# Fitting a helical minibinder to an HMG box

An HMG box is a small helical fold that typically binds DNA, and its surface poses an awkward chemical problem. Aromatic and aliphatic side chains lie among many lysines and arginines, so a binder has to cover greasy patches while accommodating the charges around them. Here the target is an HMG box domain-containing protein from Percolomonas cosmopolitus, and the binder is an 85-residue helical miniprotein.

Target sequence: MNLLRLQQHQGAVFLVSRGAAAHYATATNVTKQPLVQEMETMKRRIREEKAKVSELKRQVKDLKGALVKAQKTGKKRVRKDPNAPKRPLSAYLVYANEVRDDVAKSVQEEVGKYDVGAIGKKIGAKWHDLSDSEKEPYFEKQRTLKQEYEQEMLAYEQSVKLEETI

Starting binder: MSEEEEEEEEEEELEEAMFQLFFIRSLLYSGPDTLEELLMLREALEELLEEVPDNPALRRRVRRAMREVERKIRELEEEERRRRS

Predicted complex (target, then binder):
Amino acid sequence: MNLLRLQQHQGAVFLVSRGAAAHYATATNVTKQPLVQEMETMKRRIREEKAKVSELKRQVKDLKGALVKAQKTGKKRVRKDPNAPKRPLSAYLVYANEVRDDVAKSVQEEVGKYDVGAIGKKIGAKWHDLSDSEKEPYFEKQRTLKQEYEQEMLAYEQSVKLEETI
Amino acid sequence: MSEEEEEEEEEEELEEAMFQLFFIRSLLYSGPDTLEELLMLREALEELLEEVPDNPALRRRVRRAMREVERKIRELEEEERRRRS
């Protein structure tokens, strides 16, 4: 558009209508060949990156398929060493296990079914309503269980290490 | 061990993991009062993520809960820093 004048901006080029081909060629101080080459280089890099992404997605799909097959074949085998010590219960879980049956029964009477979500919510609310002194026995039990686990884990690690040496 | 015994064990593991997830989420929803409680919930979720069966949907839910706990920890740490400054 002839009404659109070229504005002097450092590094800026404005579109000019009507007769733009001549004005555009005159107004640009940019060497067209380097910019076109840079754009073509960027387009090539984008295509290469898209191809890499596609290949990685294919590899992820193949690995997921192989993992599923290995897990199905191996799930008849122990996934974790059965001789390894079990993790210690947290204070929350000590409490939850203590009240779980009573809360589950209450939820079943209220809702008419066994609802794991409702049970968890109710136990969580009951824990929140406990005072700090009422929670302390469960934290004490957690500390005891954690100490026992650490001792069992140390013995387990020594037994695994000995088996590897032999 | 029979296939039925192995399938029962797997179902029990999944049910327990779901119970723990719902329970931990309930504690999180109830609004833990202290940084100590949030740190314990984070530890519980980390342990659950290590033990959860290879079930992508369940693992995603555990990771989502983990992000929420960590967000709340950052908020409480920021509040405590402001009170001390």
């Amino acid at each position: 558009m002839n009404l659109l004048r070229l504005q002097q901006h450092q590094g800026a080029v404005f579109l000019v209508s009507r007769g733009a081909a001549a004005h555009y060629a005159t107004a640009t101080n940019v060497t067209k060949q380097p910019l076109v080459q840079e754009m073509e280089t960027m387009k090539r890099r984008i295509r290469e990156e898209k191809a890499k992404v596609s290949e990685l997605k294919r590899q992820v799909k193949d690995l997921k398929g192989a993992l599923v097959k290995a897990q199905k074949t191996g799930k008849k085998r122990v996934r974790k060493d059965p001789n390894a010590p079990k993790r210690p219960l947290s204070a929350y879980l000590v409490y939850a296990n203590e009240v779980r049956d009573d809360v589950a029964k209450s939820v079943q009477e209220e809702v008419g079914k066994y609802d794991v979500g409702a049970i968890g919510k109710k136990i969580g609310a009951k824990w929140h309503d406990l005072s700090d002194s009422e929670k302390e026995p469960y934290f004490e039990k957690q500390r005891t269980l954690k100490q026992e686990y650490e001792q069992e884990m140390l013995a387990y690690e020594q037994s695994v290490k000995l088996e590897e040496t032999i | 061990m029979s296939e039925e015994e192995e399938e029962e064990e797997e179902e029990e593991e999944l049910e327990e993991a779901m119970f723990q997830l719902f329970f931990i989420r309930s504690l999180l929803y109830s609004g833990p009062d202290t940084l100590e409680e949030l740190l314990m919930l984070r530890e519980a979720l980390e342990e659950l993520l290590e033990e959860v069966p290879d079930n992508p949907a369940l693992r995603r839910r555990v990771r989502r809960a983990m992000r929420e706990v960590e967000r709340k920890i950052r908020e409480l740490e920021e509040e405590e820093r402001r009170r001390r400054s």

Every structure and binding outcome below comes from computational prediction, not from experiment.

At the start, the binder's first helix lays Phe19, Phe23 and Leu27 against a target surface that includes Tyr92, Leu93 and Ile123. Its second helix presents glutamates to the target's Arg87 and Lys135. Each trial mutates the current lead, the best binder so far, and is compared with it.

## Trial 1: E15K/F22H

The binder's Glu15 grazes the target's Tyr114, and Phe22 rests on the target's Gly117. Changing them to lysine and histidine is disfavored by the calculation, and no reliable binding pose emerges. Added positive charge or a more polar ring could be responsible.

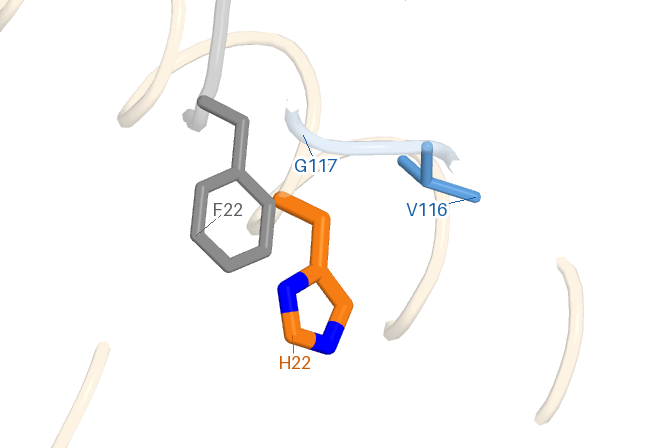
F22H near the target's Val116 and Gly117, with the old side chain in gray, the new one in orange and target residues in blue. Here and below, any dashes link polar atoms that lie close in one sampled model; the discussion ignores those that don't recur across predictions.

## Trial 2: S26G

Ser26 lies against the target's Lys121 and hydrogen-bonds to its backbone. Removing the side chain is expected to enhance affinity greatly, and S26G becomes the current lead.

Gly26 only brushes the target's Tyr92, Gly120, Lys121 and Gly124. The binder resettles, trading some packing for new contacts, including Phe19 with the target's Tyr114 and a Phe23 backbone hydrogen bond to its Tyr92. Glycine probably lets the helices nest better along this glycine-rich stretch of the target.

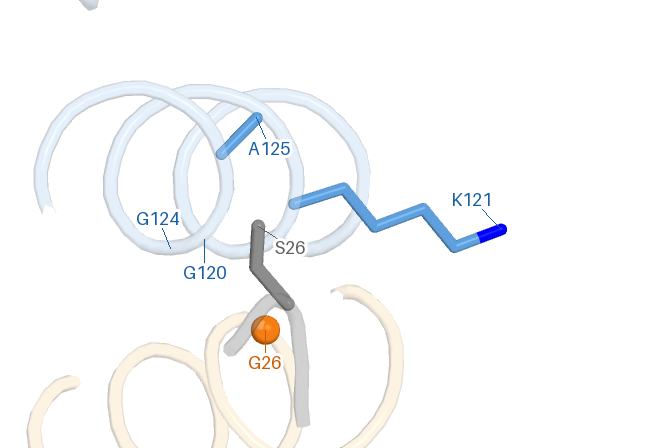
S26G with the target's Gly120, Lys121, Gly124 and Ala125.

## Trial 3: E37Q/R59M

Glu37 forms a salt bridge with the target's Lys135, while Arg59 has no stable partner. The calculation strongly disfavors the pair and cannot place the binder with confidence. Neutralizing Glu37 is the likelier cause, though it is not tested alone.

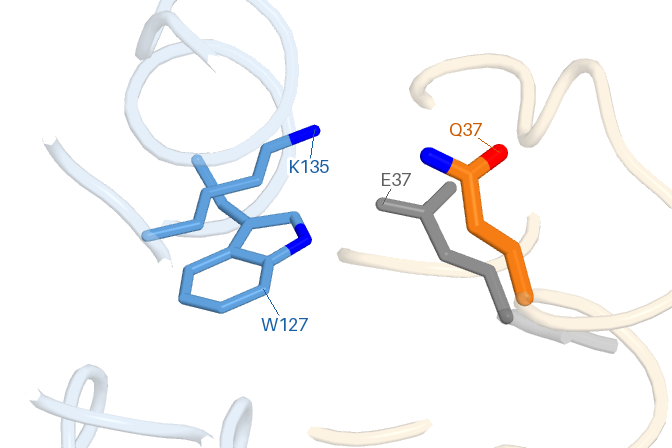
E37Q beside the target's Trp127 and Lys135.

## Trial 4: Q20M

Gln20 hydrogen-bonds to the target's Arg87 and leans on its Leu93. Methionine here is expected to reduce affinity sharply. It still reaches Leu93, but the hydrogen bond goes, and the binder's second helix loses contacts with the target's Arg87, Lys135 and Phe139. Glutamine may help set the binder's overall orientation.

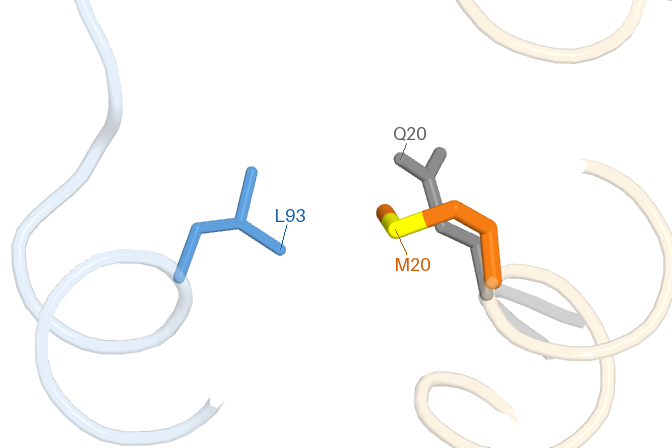
Q20M next to the target's Leu93.

## Trial 5: P53R

Pro53, in a binder loop, lightly touches the target's Val78. The arginine variant is heavily disfavored by the calculation. Arg53 finds no lasting partner and the pose moves. The contacts explain little, though proline may have held the loop in shape.

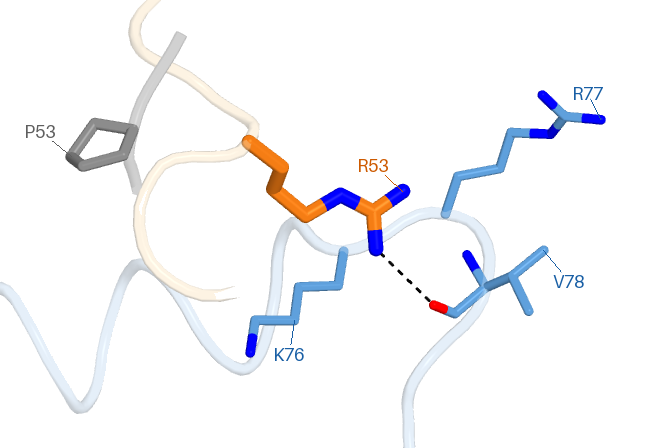
P53R near the target's Lys76, Arg77 and Val78.

## Trial 6: E7L/E37R

Glu7 makes no steady contact, and Glu37 pairs with the target's Lys135. A large drop in affinity is expected from these mutations, which leave no dependable pose. Arginine facing lysine would plausibly turn attraction into repulsion, but Leu7 may contribute too.

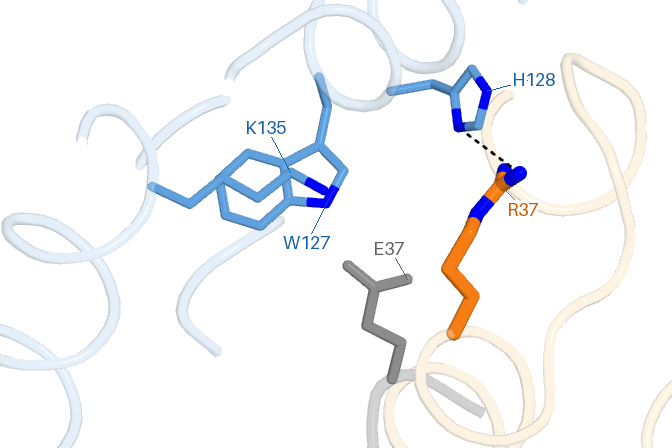
E37R with the target's Trp127, His128 and Lys135.

## Trial 7: E36R

Glu36, on the second helix, has no regular contact with the target. Reversing its charge is favored by the calculation, so E36R joins S26G in the current lead.

Arg36 makes a salt bridge with the target's Glu136 and lies against its Phe139. Arginine offers both a charged tip and a long stem for packing, which apparently outweighs the nearness of the target's Arg143.

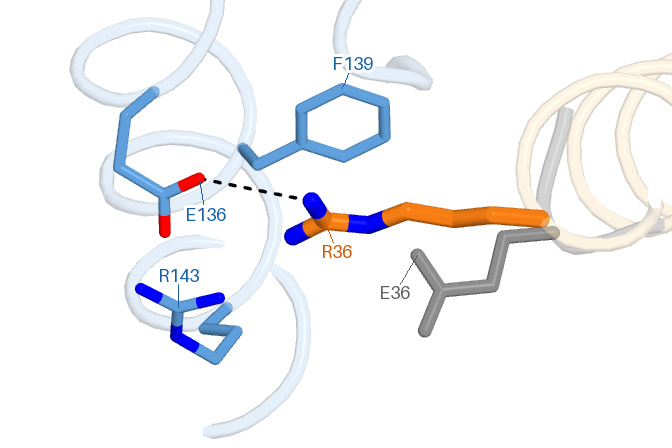
E36R among the target's Glu136, Phe139 and Arg143.

## Trial 8: E16N

Glu16 is salt-bridged to the target's Arg100. With asparagine, expected affinity is essentially unchanged, and the current lead stays. Asn16 loses the bridge, while the binder's Asn55 gains a hydrogen bond to the backbone of the target's Leu63. Either the bridge is worth little or the two changes cancel.

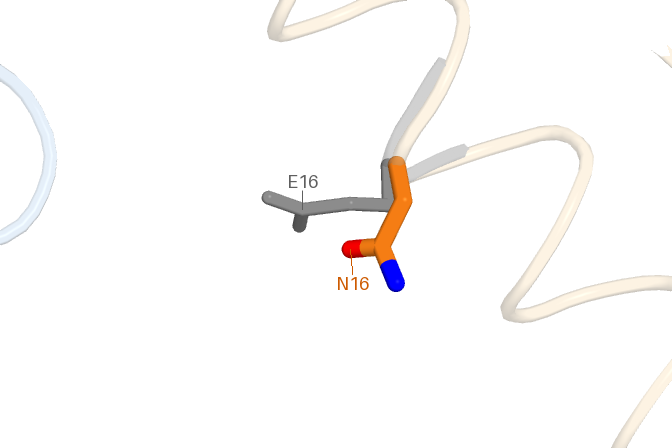
E16N, with no target residue close enough to be drawn.

## Trial 9: F19Y

Phe19 nestles against the target's Arg100 and Val116. Adding a hydroxyl is expected to reduce affinity severely, and the binder's placement becomes uncertain. The pocket may lack room or a partner for that polar group.

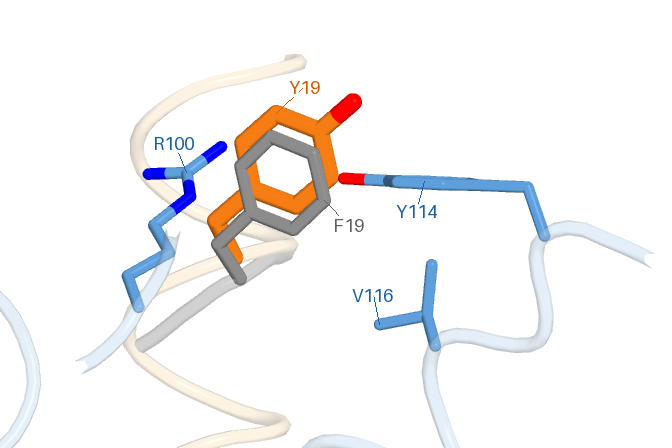
F19Y with the target's Arg100, Tyr114 and Val116.

## Trial 10: I24Q

Ile24 sits against the target's Leu93. Glutamine is strongly disfavored by the calculation and yields no trustworthy pose. An amide is probably a poor substitute in this nonpolar contact.

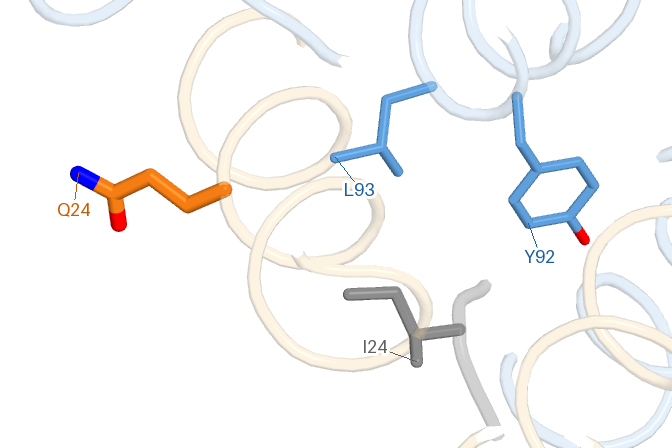
I24Q beside the target's Tyr92 and Leu93.

## Trial 11: S30A/M40G

Ser30 hydrogen-bonds to the backbone of the target's Ala125 and touches its His128. Met40 covers the target's Ser90, Ala91, Tyr92 and Phe139. Trimming both is expected to reduce affinity substantially.

In the altered pose, Ala30 meets the target's Lys121 and Gly124, and Gly40 only skims its Ser90 and Leu93. The missing hydrogen bond, lost methionine packing and a floppier second helix could all matter.

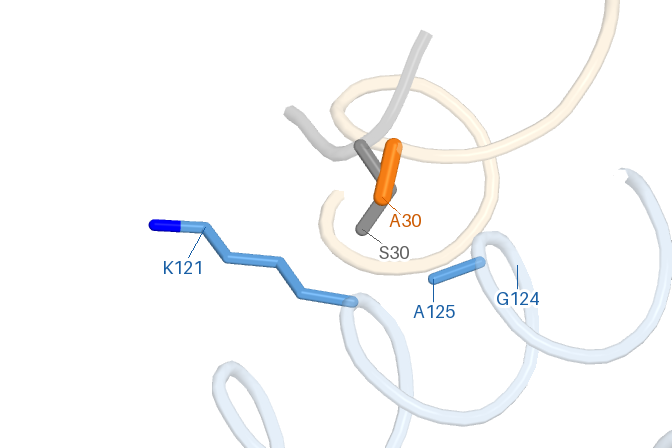
S30A near the target's Lys121, Gly124 and Ala125.

## Trial 12: F23L/E37I

Phe23 contacts the target's Leu93, Ala96, Arg100 and Ile123, with a backbone hydrogen bond to its Tyr92. Glu37 bonds to the target's Trp127 and Lys135. The calculation disfavors the double mutation by a wide margin, with no convincing pose. Leucine may underfill the pocket and isoleucine cannot make glutamate's polar bonds, so either could be the cause.

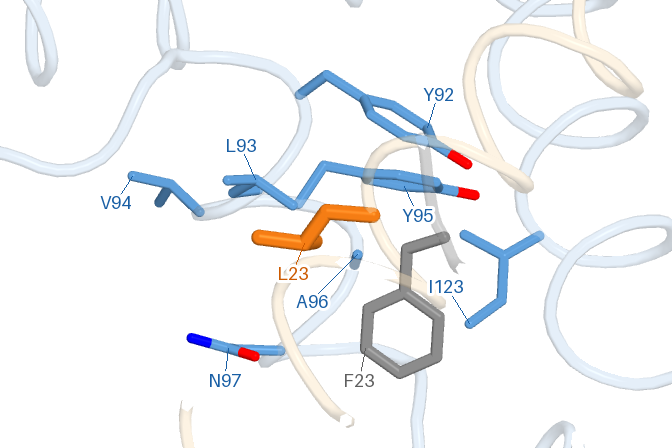
F23L amid target residues including Tyr92, Leu93, Ala96 and Ile123.

## Trial 13: R36F

Arg36 engages the target's Glu136 and Phe139, close to its Arg143. Phenylalanine is expected to reduce affinity considerably. It keeps the Phe139 contact but loses the salt bridge, and the binder's Ser30 and Glu37 lose hydrogen bonds as the pose changes. Packing alone seems insufficient here.

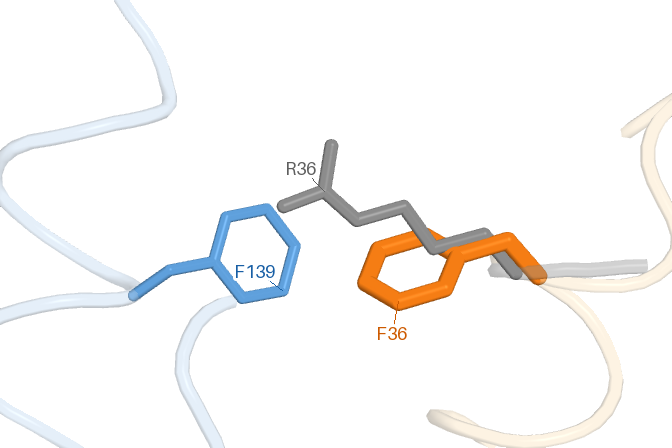
R36F beside the target's Phe139.

## Trial 14: E6R/E9F

Neither Glu6 nor Glu9, early in the first helix, holds a steady contact in the current lead. Mutating both is expected to enhance affinity, and both are carried forward.

Arg6 lies along the target's Arg79 despite their like charges and hydrogen-bonds to the backbone of its Lys80. Phe9 settles on the target's Lys80 and Pro82. As the binder shifts, its Met1 reaches Pro82 and its Glu3 pairs with Arg79, though its Glu43 loses a bridge to the target's Lys146. The gain probably comes from gripping this target loop, but neither mutation can take the credit alone.

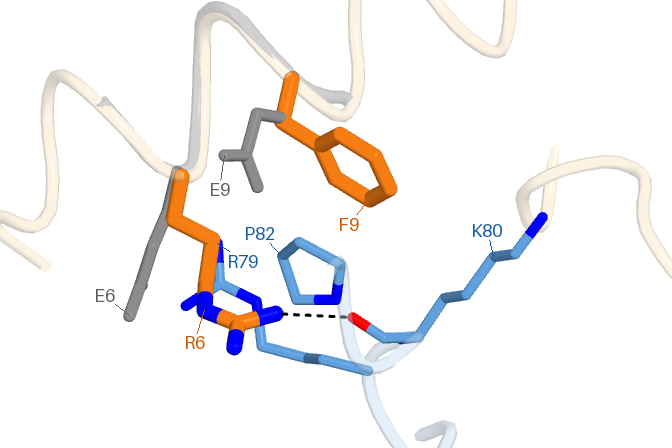
E6R/E9F with the target's Arg79, Lys80 and Pro82.

## Trial 15: Q20R/L41M

Gln20 rests on the target's Leu93, and Leu41 just reaches its Tyr92. Together the mutations are disfavored by the calculation. Arg20 still touches Leu93, Met41 has no consistent partner, and the binder's Glu3 and Arg6 slip off the target's Arg79, possibly explaining the decline.

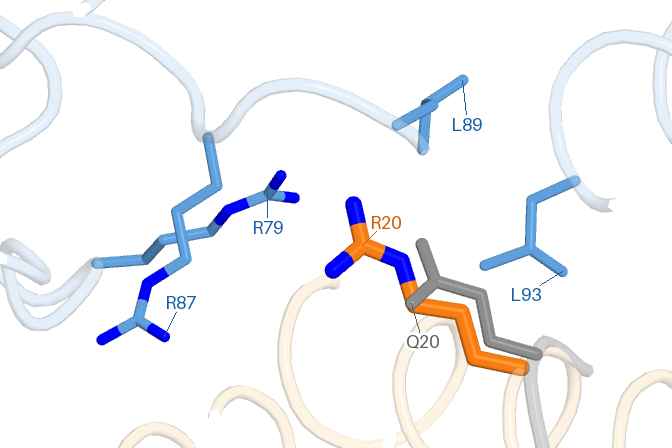
Q20R with the target's Arg79, Arg87, Leu89 and Leu93.

## Trial 16: Q20R

Now Gln20, against the target's Leu93, changes by itself. Affinity is expected to fall steeply. Leu93 packing survives, but the binder's Glu3 and Arg6 again release the target loop. As with methionine, a longer side chain seems to disturb the pose. Why the variant with L41M suffers less is unclear.

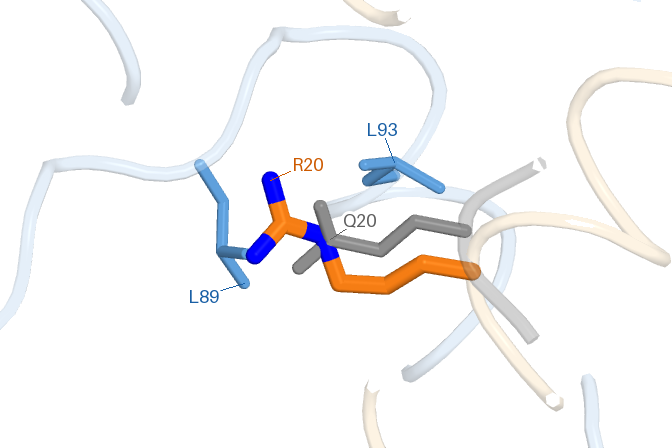
Q20R beside the target's Leu89 and Leu93.

## Trial 17: E10R/D54N

Glu10 pairs with the target's Arg79, and Asp54 lies against its Arg77. This combination is expected to reduce affinity. Neither replacement keeps a partner, and the binder's Glu3 and Arg6 also leave Arg79. The basic loop likely prefers acidic neighbors at one or both positions.

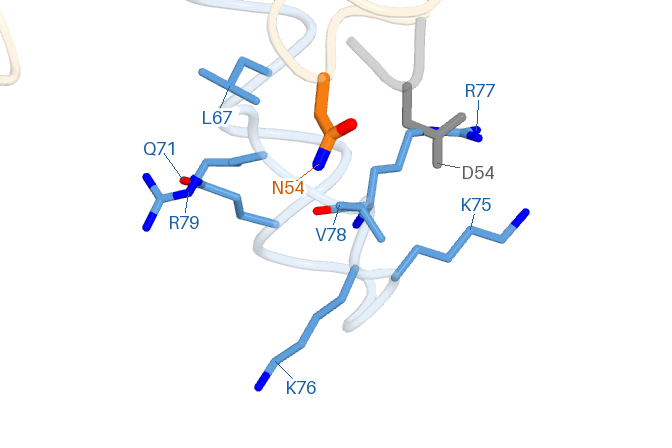
D54N near target residues including Gln71, Arg77 and Arg79.

## Trial 18: F9L/R36E

Phe9 covers the target's Lys80 and Pro82, while Arg36 engages its Glu136 and Phe139. The calculation strongly disfavors changing both. Leu9 makes no lasting contact, Glu36 scarcely reaches Phe139, and the binder's Glu3 and Arg6 lose the loop. Undoing E36R probably contributes, leaving the cost of F9L uncertain.

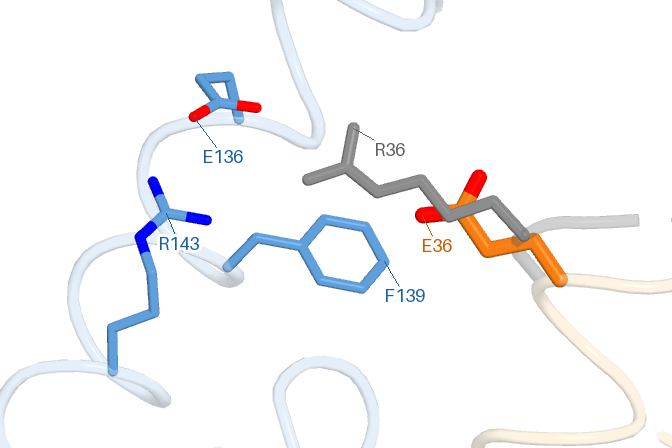
R36E with the target's Glu136, Phe139 and Arg143.

## What this target wants

The best design comes from trial 14 and carries E6R/E9F/S26G/E36R. The calculation favors it strongly over the starting binder and models its interface with confidence.

Final binder: MSEEEREEFEEEELEEAMFQLFFIRGLLYSGPDTLRELLMLREALEELLEEVPDNPALRRRVRRAMREVERKIRELEEEERRRRS

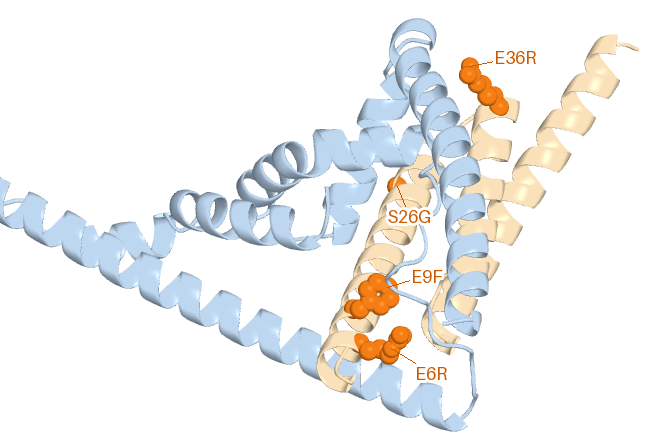
The final complex, with the target in pale blue, the binder in pale orange and side chains that differ from the start as orange spheres.

On the binder's first helix, the predictions favor a nonpolar core: Phe19 against the target's Val116, and Phe23 and Ile24 against its Leu93. They prefer glycine to serine at 26, facing the target's Gly120 and Gly124, and glutamine to methionine or arginine at 20. Arg6 and Phe9, favored as a pair, extend the interface to the target's Arg79–Pro82 loop.

On the second helix, the predictions favor arginine at 36, able to reach both Glu136 and Phe139 on the target. The binder's Glu37, bonded to the target's Trp127 and Lys135, also looks worth keeping, as do its Phe23, Ser30 and Met40 and the acids at 10 and 54, although these were changed only in pairs.

The predictions argue against added polarity at binder positions 19 and 24, arginine in place of Pro53, and, more tentatively, stripping acids that face the target's basic residues. Not every charge pair counts equally, since the binder's Glu16 can give up its salt bridge with little predicted effect.